Researcher: The target is a bacterial TIM-barrel domain from glycoside hydrolase family GH114. The site is mostly loops, with parts of strands and helices.

Target sequence: MRRTLLIGTTLVLLAGCSAKTPDAEAAPPPTTPGGSASQAPPPVTDAGAVAPAVQPRTWVYQLTGYGDGLSAVKSSPAEAAVIDLARDGSTGYWTPAEIGALAPKTVYSYFSIGSIEKYRPEAGSVKDLELNQWGDWPDEHFVKYWDATWWDRVVRPRVDQAIASGFTGAYLDVPNAYEEIDLSLVPGETRESLGRKMAELIVKISKYAKEKKPGFRILPQNSPELREYPGYLDAVDGLGIEELFYLATDEKCEEDFCGENLDHVRALKAAWKIILAVDYADDPAHRSDACARAKAEGFAGYVGAVGLDGVRATC

Starting binder, 68 residues in two helices: DDEEAEDLRWMMIVLKRMYRDLDRRFRRRERGGRGFSDDDEEIERALEDLLAAYEELEEELDELEEEE

Modelled complex:
Amino acid sequence: MRRTLLIGTTLVLLAGCSAKTPDAEAAPPPTTPGGSASQAPPPVTDAGAVAPAVQPRTWVYQLTGYGDGLSAVKSSPAEAAVIDLARDGSTGYWTPAEIGALAPKTVYSYFSIGSIEKYRPEAGSVKDLELNQWGDWPDEHFVKYWDATWWDRVVRPRVDQAIASGFTGAYLDVPNAYEEIDLSLVPGETRESLGRKMAELIVKISKYAKEKKPGFRILPQNSPELREYPGYLDAVDGLGIEELFYLATDEKCEEDFCGENLDHVRALKAAWKIILAVDYADDPAHRSDACARAKAEGFAGYVGAVGLDGVRATC
Amino acid sequence: DDEEAEDLRWMMIVLKRMYRDLDRRFRRRERGGRGFSDDDEEIERALEDLLAAYEELEEELDELEEEE
Repeated sequence: MRRTLLIGTTLVLLAGCSAKTPDAEAAPPPTTPGGSASQAPPPVTDAGAVAPAVQPRTWVYQLTGYGDGLSAVKSSPAEAAVIDLARDGSTGYWTPAEIGALAPKTVYSYFSIGSIEKYRPEAGSVKDLELNQWGDWPDEHFVKYWDATWWDRVVRPRVDQAIASGFTGAYLDVPNAYEEIDLSLVPGETRESLGRKMAELIVKISKYAKEKKPGFRILPQNSPELREYPGYLDAVDGLGIEELFYLATDEKCEEDFCGENLDHVRALKAAWKIILAVDYADDPAHRSDACARAKAEGFAGYVGAVGLDGVRATC
Repeated sequence: DDEEAEDLRWMMIVLKRMYRDLDRRFRRRERGGRGFSDDDEEIERALEDLLAAYEELEEELDELEEEE
């Protein structure tokens, strides 16, 4: 009872704030997505090779609320799904049988590559890599994600686990760490050097994972501007993108960054990458609009609750 | 009790996700060179309220787990 009242009060305050923020009208003039035209489809490889990834029409995204396991994901008609690496956000990894039961869906394992949460099993072993908190949030820190200990203790083992559990690929959160790290904590680094190092980590993940399992897919979430760093475009098979059209506050995305993100995502789509777009909206008209806009762009759309605590109807 | 603790952890994750989204919007407005406005002040207060709610739930979760 008290928990519900607390959360209800917080949500009302957020809705009030959101109602006052959408006055950014000046999107930059539309620009042609990168390059002179859509690239040709990737060459078809021979029968022993990995087939090119196909853009799903629909997807679902669930990060918590697994009380009934994966039954809601399985029952969904979605062609693709993103779920946490572990049922409990810790060591409760899904079994190959549980992931395999989702066939024929392509299924991606969510984990962070730019931050560490207090509840993750590796948190104690990477304490020395922690940088500033996410804002003032006490239980999540950005990390020195370029440090070999981060690779050895966190990222490589998470990739290994995703492969062992039978996931189609990995869905990599918090590449935006390069924007959020307090530069005073990392003398000699710049936003450019941090961005380059994040792209290098994503490339390293892709090479490692594909060596272990040919055809394993890499989809970072957000930070589509990283596509401009060397090696990134060849390394990723797609991109997850939040709030292209609607913010977590159920407002239309009308800030300058919304148009910038869409431009980068269009360029990735023109380069034959999978696009999984999630927008957050409760108003039925906003949900319908978000789905229609993603479809018009050729993306797989999904409209979730910000908590991602269950499975909603597909677009 | 396991179900109650799971519900609390779920609520804490929701608050974290809301905080991350709102904080990202605030920081992007700040970097965009816009002056601090009444909307920015409301967002800042909402961020503080989310932190307070999270801390209250964390205390409830700690108490619940100690009683077991």

Modeller: Every structure and every verdict on binding here comes from computation, not measurement. Each variant is compared with the template, the best design so far.

Researcher: The starting binder has no reliable pose, so its contacts are unknown. Are R27E and R31E in helix 1, with E58A and E60W in helix 2, bad news for predicted binding?

Modeller: Yes, bad news. The variant also lacks a reliable pose, so contacts cannot say why.

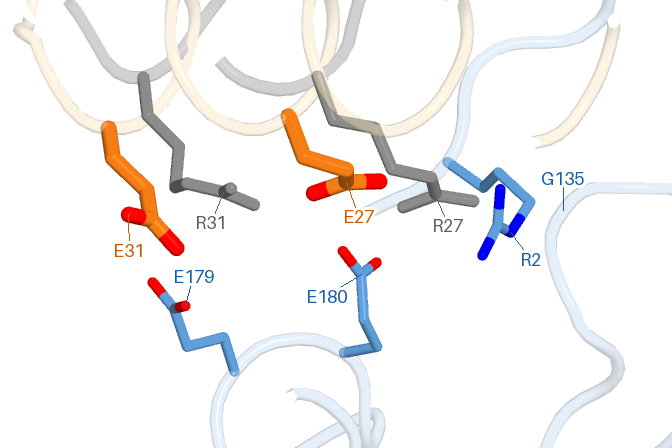
Binder edits R27E and R31E with target Glu179 and Glu180; in close-ups, old side chains are gray, new ones orange and target residues blue. Only one of the repeated predictions is pictured each time, with dashes for its possible hydrogen bonds; a bond that most other predictions lack is treated as absent in the text.

Researcher: Is the predicted effect of L51H, in helix 2, positive, negative or null?

Modeller: Negative. Histidine is more polar than leucine, but with the binder still unplaced, I cannot tie that to a contact.

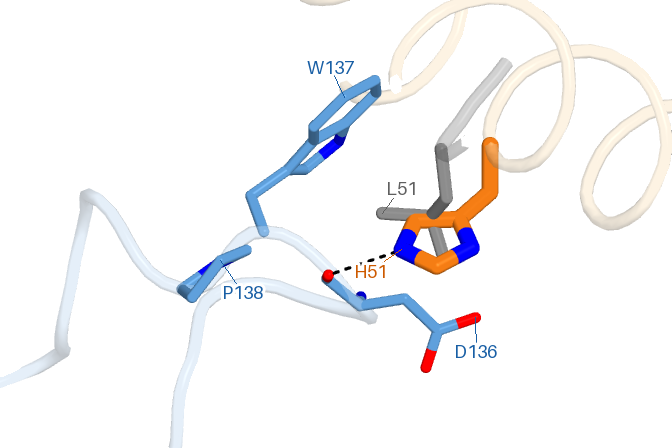
L51H with target Asp136, Trp137 and Pro138.

Researcher: With Y19L and R27N, both in helix 1, is modelled binding stronger or weaker?

Modeller: Weaker. An aromatic ring and a positive charge go together, and no trustworthy pose separates their effects.

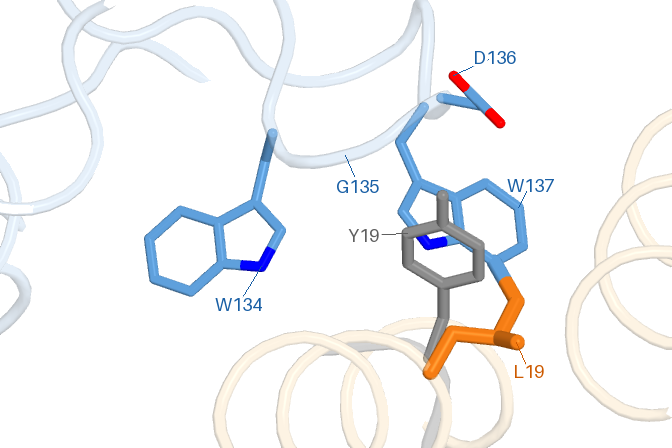
Y19L with target Trp134, Asp136 and Trp137.

Researcher: If L8M, Y19L, R24Y and R29L, all in helix 1, were the only differences from the template, would predicted binding stay the same?

Modeller: No, it would decrease, again with no dependable pose to explain it.

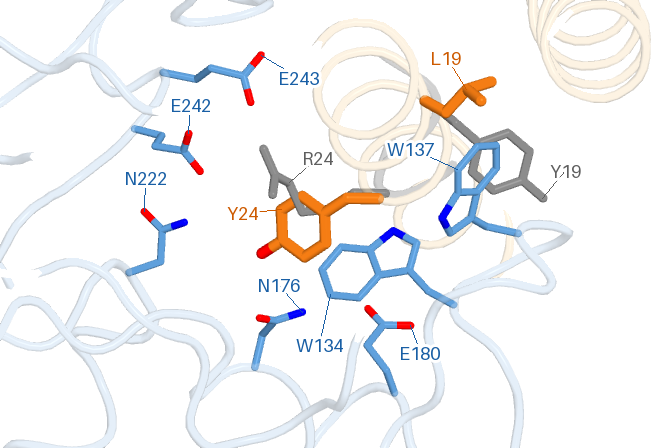
R24Y and Y19L with target Trp134, Trp137, Glu242 and Glu243.

Researcher: Do E4F, W10Q and Y19R in helix 1, plus E42A in helix 2, hurt predicted binding?

Modeller: Yes, they hurt. The placement remains uncertain, and the starting design stays the template.

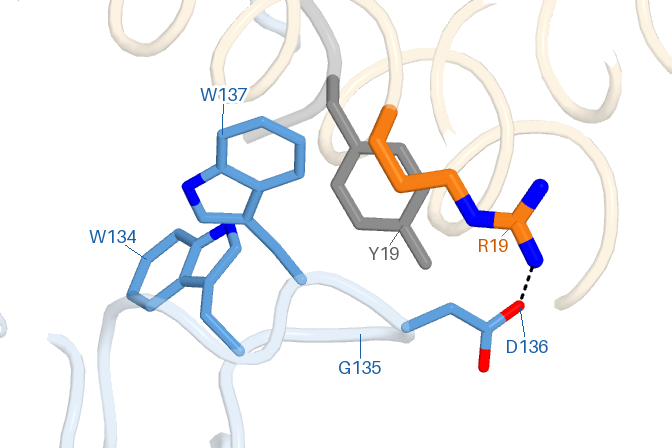
Y19R with target Trp134, Asp136 and Trp137.

Researcher: Binder Lys16, in helix 1, likewise has no known partner. Is K16Q bad news for predicted binding?

Modeller: No, good news, and it joins the template. A pose emerges in which Gln16 hydrogen-bonds to target Trp137 and Glu140 and rests against that tryptophan. Its neutral amide can both donate and accept hydrogen bonds, which may suit this spot better than lysine's charged tip.

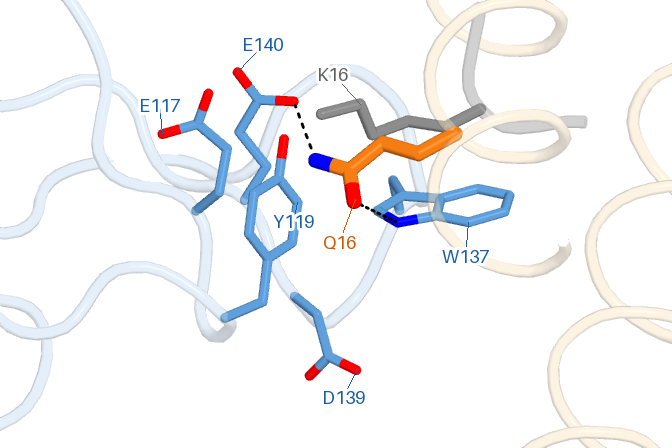
K16Q with target Trp137 and Glu140.

Researcher: In helix 1, binder Asp21 touches target Val306 and sits near Glu242 and Glu243, while binder Asp23 lies against target Trp134. Is the predicted effect of D21R with D23F positive, negative or null?

Modeller: Positive, by a large margin, and both are carried forward. Arg21 forms a salt bridge with target Glu242 and hydrogen-bonds to Tyr280 and the Val306 backbone. Phe23 packs against target Trp134 and Gly135. Turning charge repulsion into attraction probably helps, as may setting a ring beside tryptophan, but the credit cannot be divided.

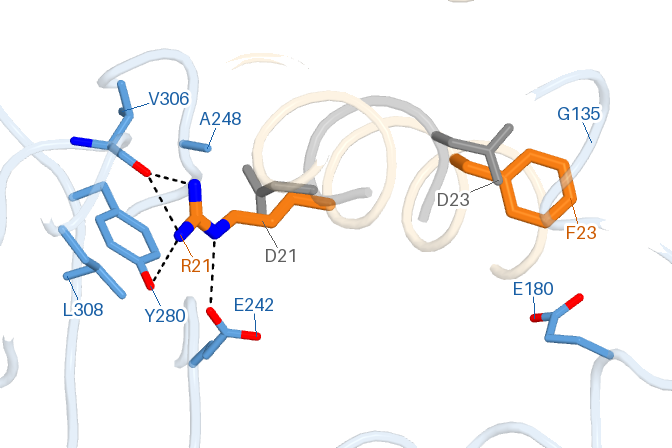
D21R and D23F with target Gly135, Glu242, Tyr280 and Val306.

Researcher: Binder Leu22 grazes target Leu14 and Thr249, and binder Arg28 lies on target Phe257. In helix 2, Asp39 and Glu42 only brush the target's N-terminal stretch. With L22F, R28F, D39S and E42D, is modelled binding stronger or weaker?

Modeller: Weaker, so the template stays. Phe22 packs against target Leu14, Cys17 and Thr249, and Phe28 keeps the Phe257 contact. Ser39 has no steady partner and Asp42 remains marginal. Binder Arg21 loses its packing against target Glu243 and Ala248, so the bulky rings may disturb the fit, though neither is tested alone.

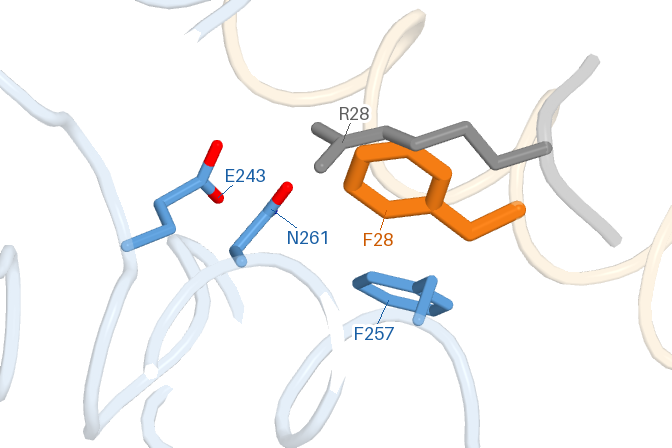
R28F with target Glu243, Phe257 and Asn261.

Researcher: Binder Val14 touches target Gly307. Binder Tyr19 packs against target Trp134 and Trp137 and hydrogen-bonds to the Asp136 backbone. Binder Arg25 engages target Leu247, Thr249 and Glu251, and binder Glu56 grazes target Leu6. With only V14T, Y19K, R25I and E56F changed, would predicted binding stay the same?

Modeller: Yes, about the same, and the template stands. The pose shifts. Lys19 keeps the packing on target Trp137, hydrogen-bonds to the Trp134 backbone, and forms salt bridges with Asp139 and Glu140. Ile25 trades polar bonds for packing around target Leu247, Thr14 meets target Asp309, and Phe56 finds no steady partner. Gains and losses may cancel.

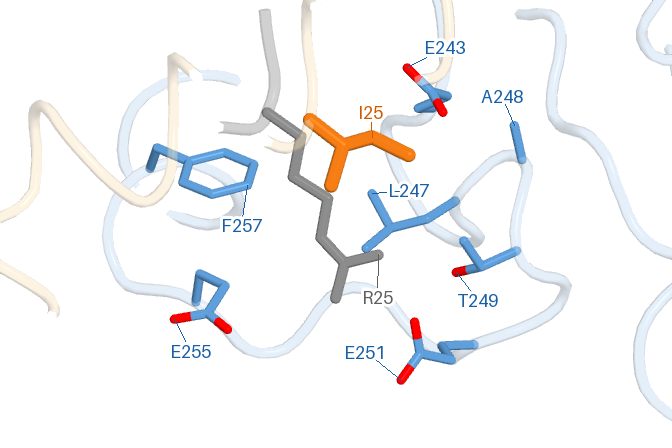
R25I with target Leu247, Ala248, Thr249 and Glu251.

Researcher: Binder Trp10 lies on target Gly65. Binder Arg20 hydrogen-bonds to target Tyr110, packs on Trp134, and pairs with Glu117, Glu140 and Asp173. Binder Arg25 has its salt bridge to target Glu251, and binder Gly32 has no steady contact. Do W10Q, R20K, R25Q and G32S hurt predicted binding?

Modeller: No, they help, and all enter the template. Lys20 retains target Trp134 and Glu140, while Gln10 and Ser32 make only glancing contacts. Gln25 loses the salt bridge but hydrogen-bonds to the backbone of target Ala248 and Thr249. Binder Arg17 also gains a salt bridge to target Asp84. These new bonds may outweigh the lost ones, but no edit is isolated.

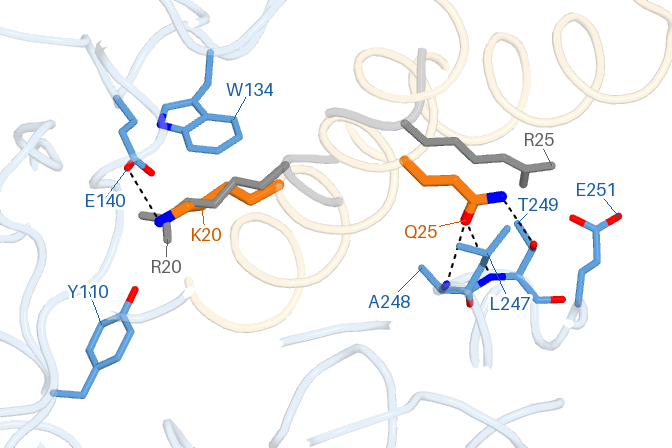
R20K and R25Q with target Trp134, Glu140, Ala248 and Thr249.

Researcher: Binder Glu6 just brushes target Asp88, and binder Tyr19 still lies against target Trp134 and Trp137, bonded to the Asp136 backbone. Are E6R and Y19L bad news for predicted binding?

Modeller: Yes, very bad news, and they are dropped. Arg6 has no steady partner, Leu19 keeps only target Trp137, and the pose shifts. Binder Gln16 loses its hydrogen bond to that tryptophan, and binder Tyr54 its packing there. Leucine is the likelier cause, since it cannot bond to this loop as tyrosine and lysine do, but E6R may contribute.

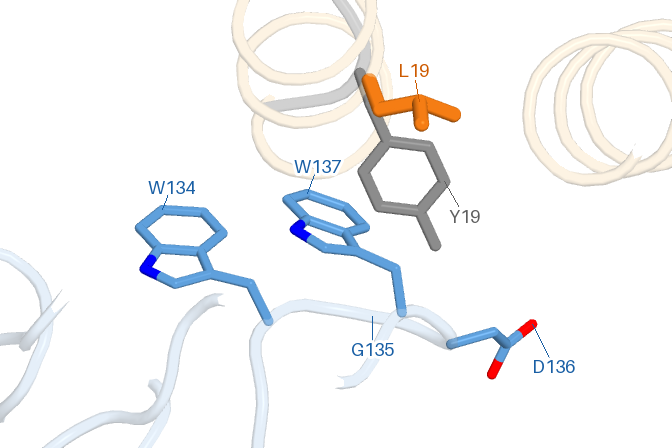
Y19L with target Trp134, Asp136 and Trp137.

Researcher: Binder Arg28 now forms a salt bridge with target Glu243 as well as lying on Phe257. Is the predicted effect of R28M positive, negative or null?

Modeller: Essentially null, so arginine stays. Met28 keeps the Phe257 packing without the salt bridge. Binder Arg24 loses its bridges to target Asp173 and Glu242, while binder Leu8 and Met11 gain packing on target Arg3. A long, flexible side chain seems enough at 28, though those gains may mask a cost.

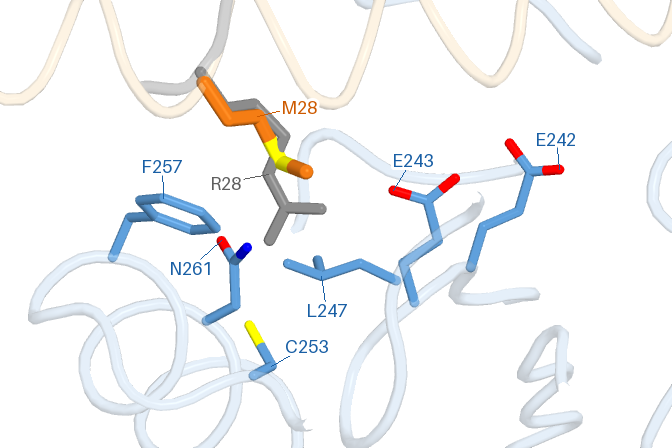
R28M with target Glu243 and Phe257.

Researcher: Binder Gln10 lightly touches target Thr64, Gly65, Arg87 and Asp88. With Q10N, is modelled binding stronger or weaker?

Modeller: Neither; about equal, and the template is unchanged. The shorter Asn10 only grazes target Thr64. There was probably little contact to lose.

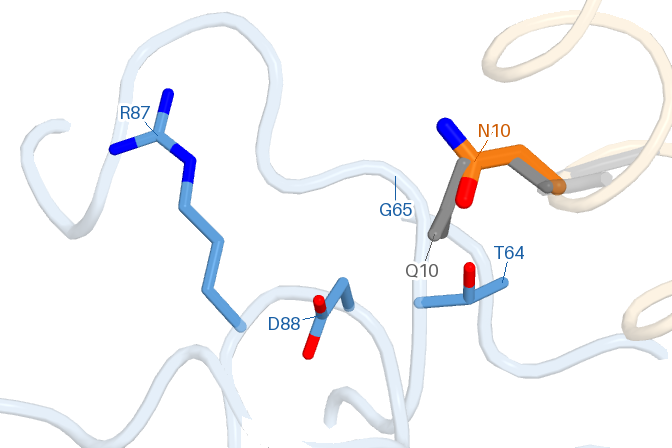
Q10N with target Thr64, Gly65, Arg87 and Asp88.

Researcher: Binder Arg29 forms salt bridges with target Glu251 and Glu255 and packs on Phe257. Binder Tyr54, in helix 2, packs on target Trp137 and hydrogen-bonds to Asp139. If R29D and Y54I were the only differences, would predicted binding stay the same?

Modeller: No, it would fall sharply. Asp29 has no steady contact, and Ile54 keeps only target Trp137. Placing a negative charge by glutamates and removing tyrosine's hydroxyl are both plausible causes.

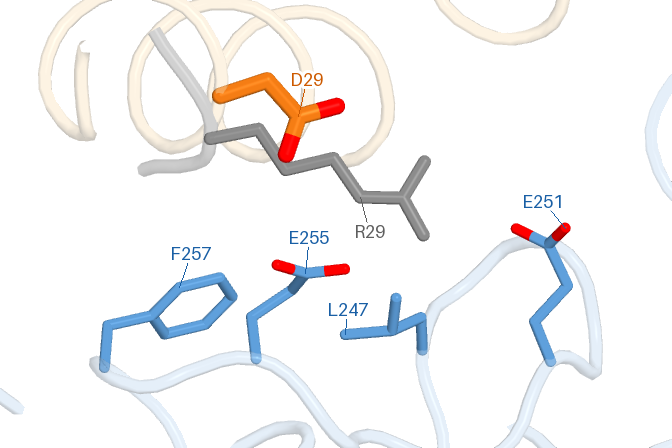
R29D with target Glu251, Glu255 and Phe257.

Researcher: Which design is best overall?

Modeller: The template carrying W10Q, K16Q, R20K, D21R, D23F, R25Q and G32S. It has a confidently modelled interface and is predicted to bind far better than the start.

Final binder: DDEEAEDLRQMMIVLQRMYKRLFRQFRRRERSGRGFSDDDEEIERALEDLLAAYEELEEELDELEEEE

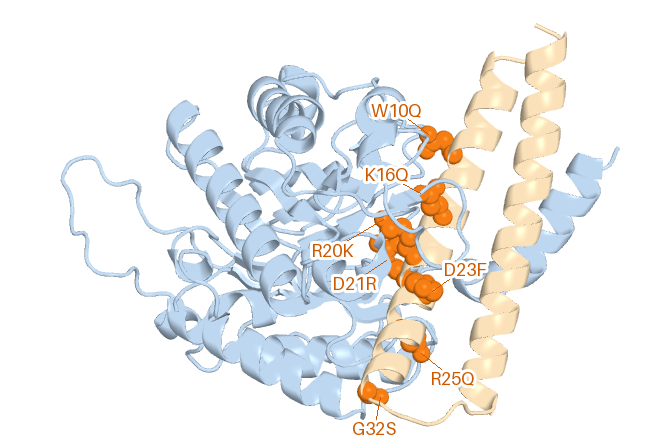
The final complex, target pale blue and binder pale orange, with side chains that differ from the start as orange spheres.

Researcher: What does this target want from a binder?

Modeller: The predictions favor a helix 1 rich in positive side chains that reach the target's acids: Arg17 to Asp84, Lys20 to Glu140, Arg21 and Arg24 to Glu242, and Arg29 to Glu251 and Glu255. Around target Trp134 and Trp137, they favor packing combined with hydrogen bonds, supplied by binder Gln16, Tyr19, Phe23 and Tyr54. Binder Gln25 suits the backbone at target Ala248 and Thr249. Position 28 tolerates methionine, and 10 a smaller amide.

They argue against acids at binder positions 21 and 29, and against aliphatic residues that give up hydrogen bonds at 19 and 54. Those warnings come from combined edits, so they are less certain than the predicted benefit of glutamine at 16, which is tested alone.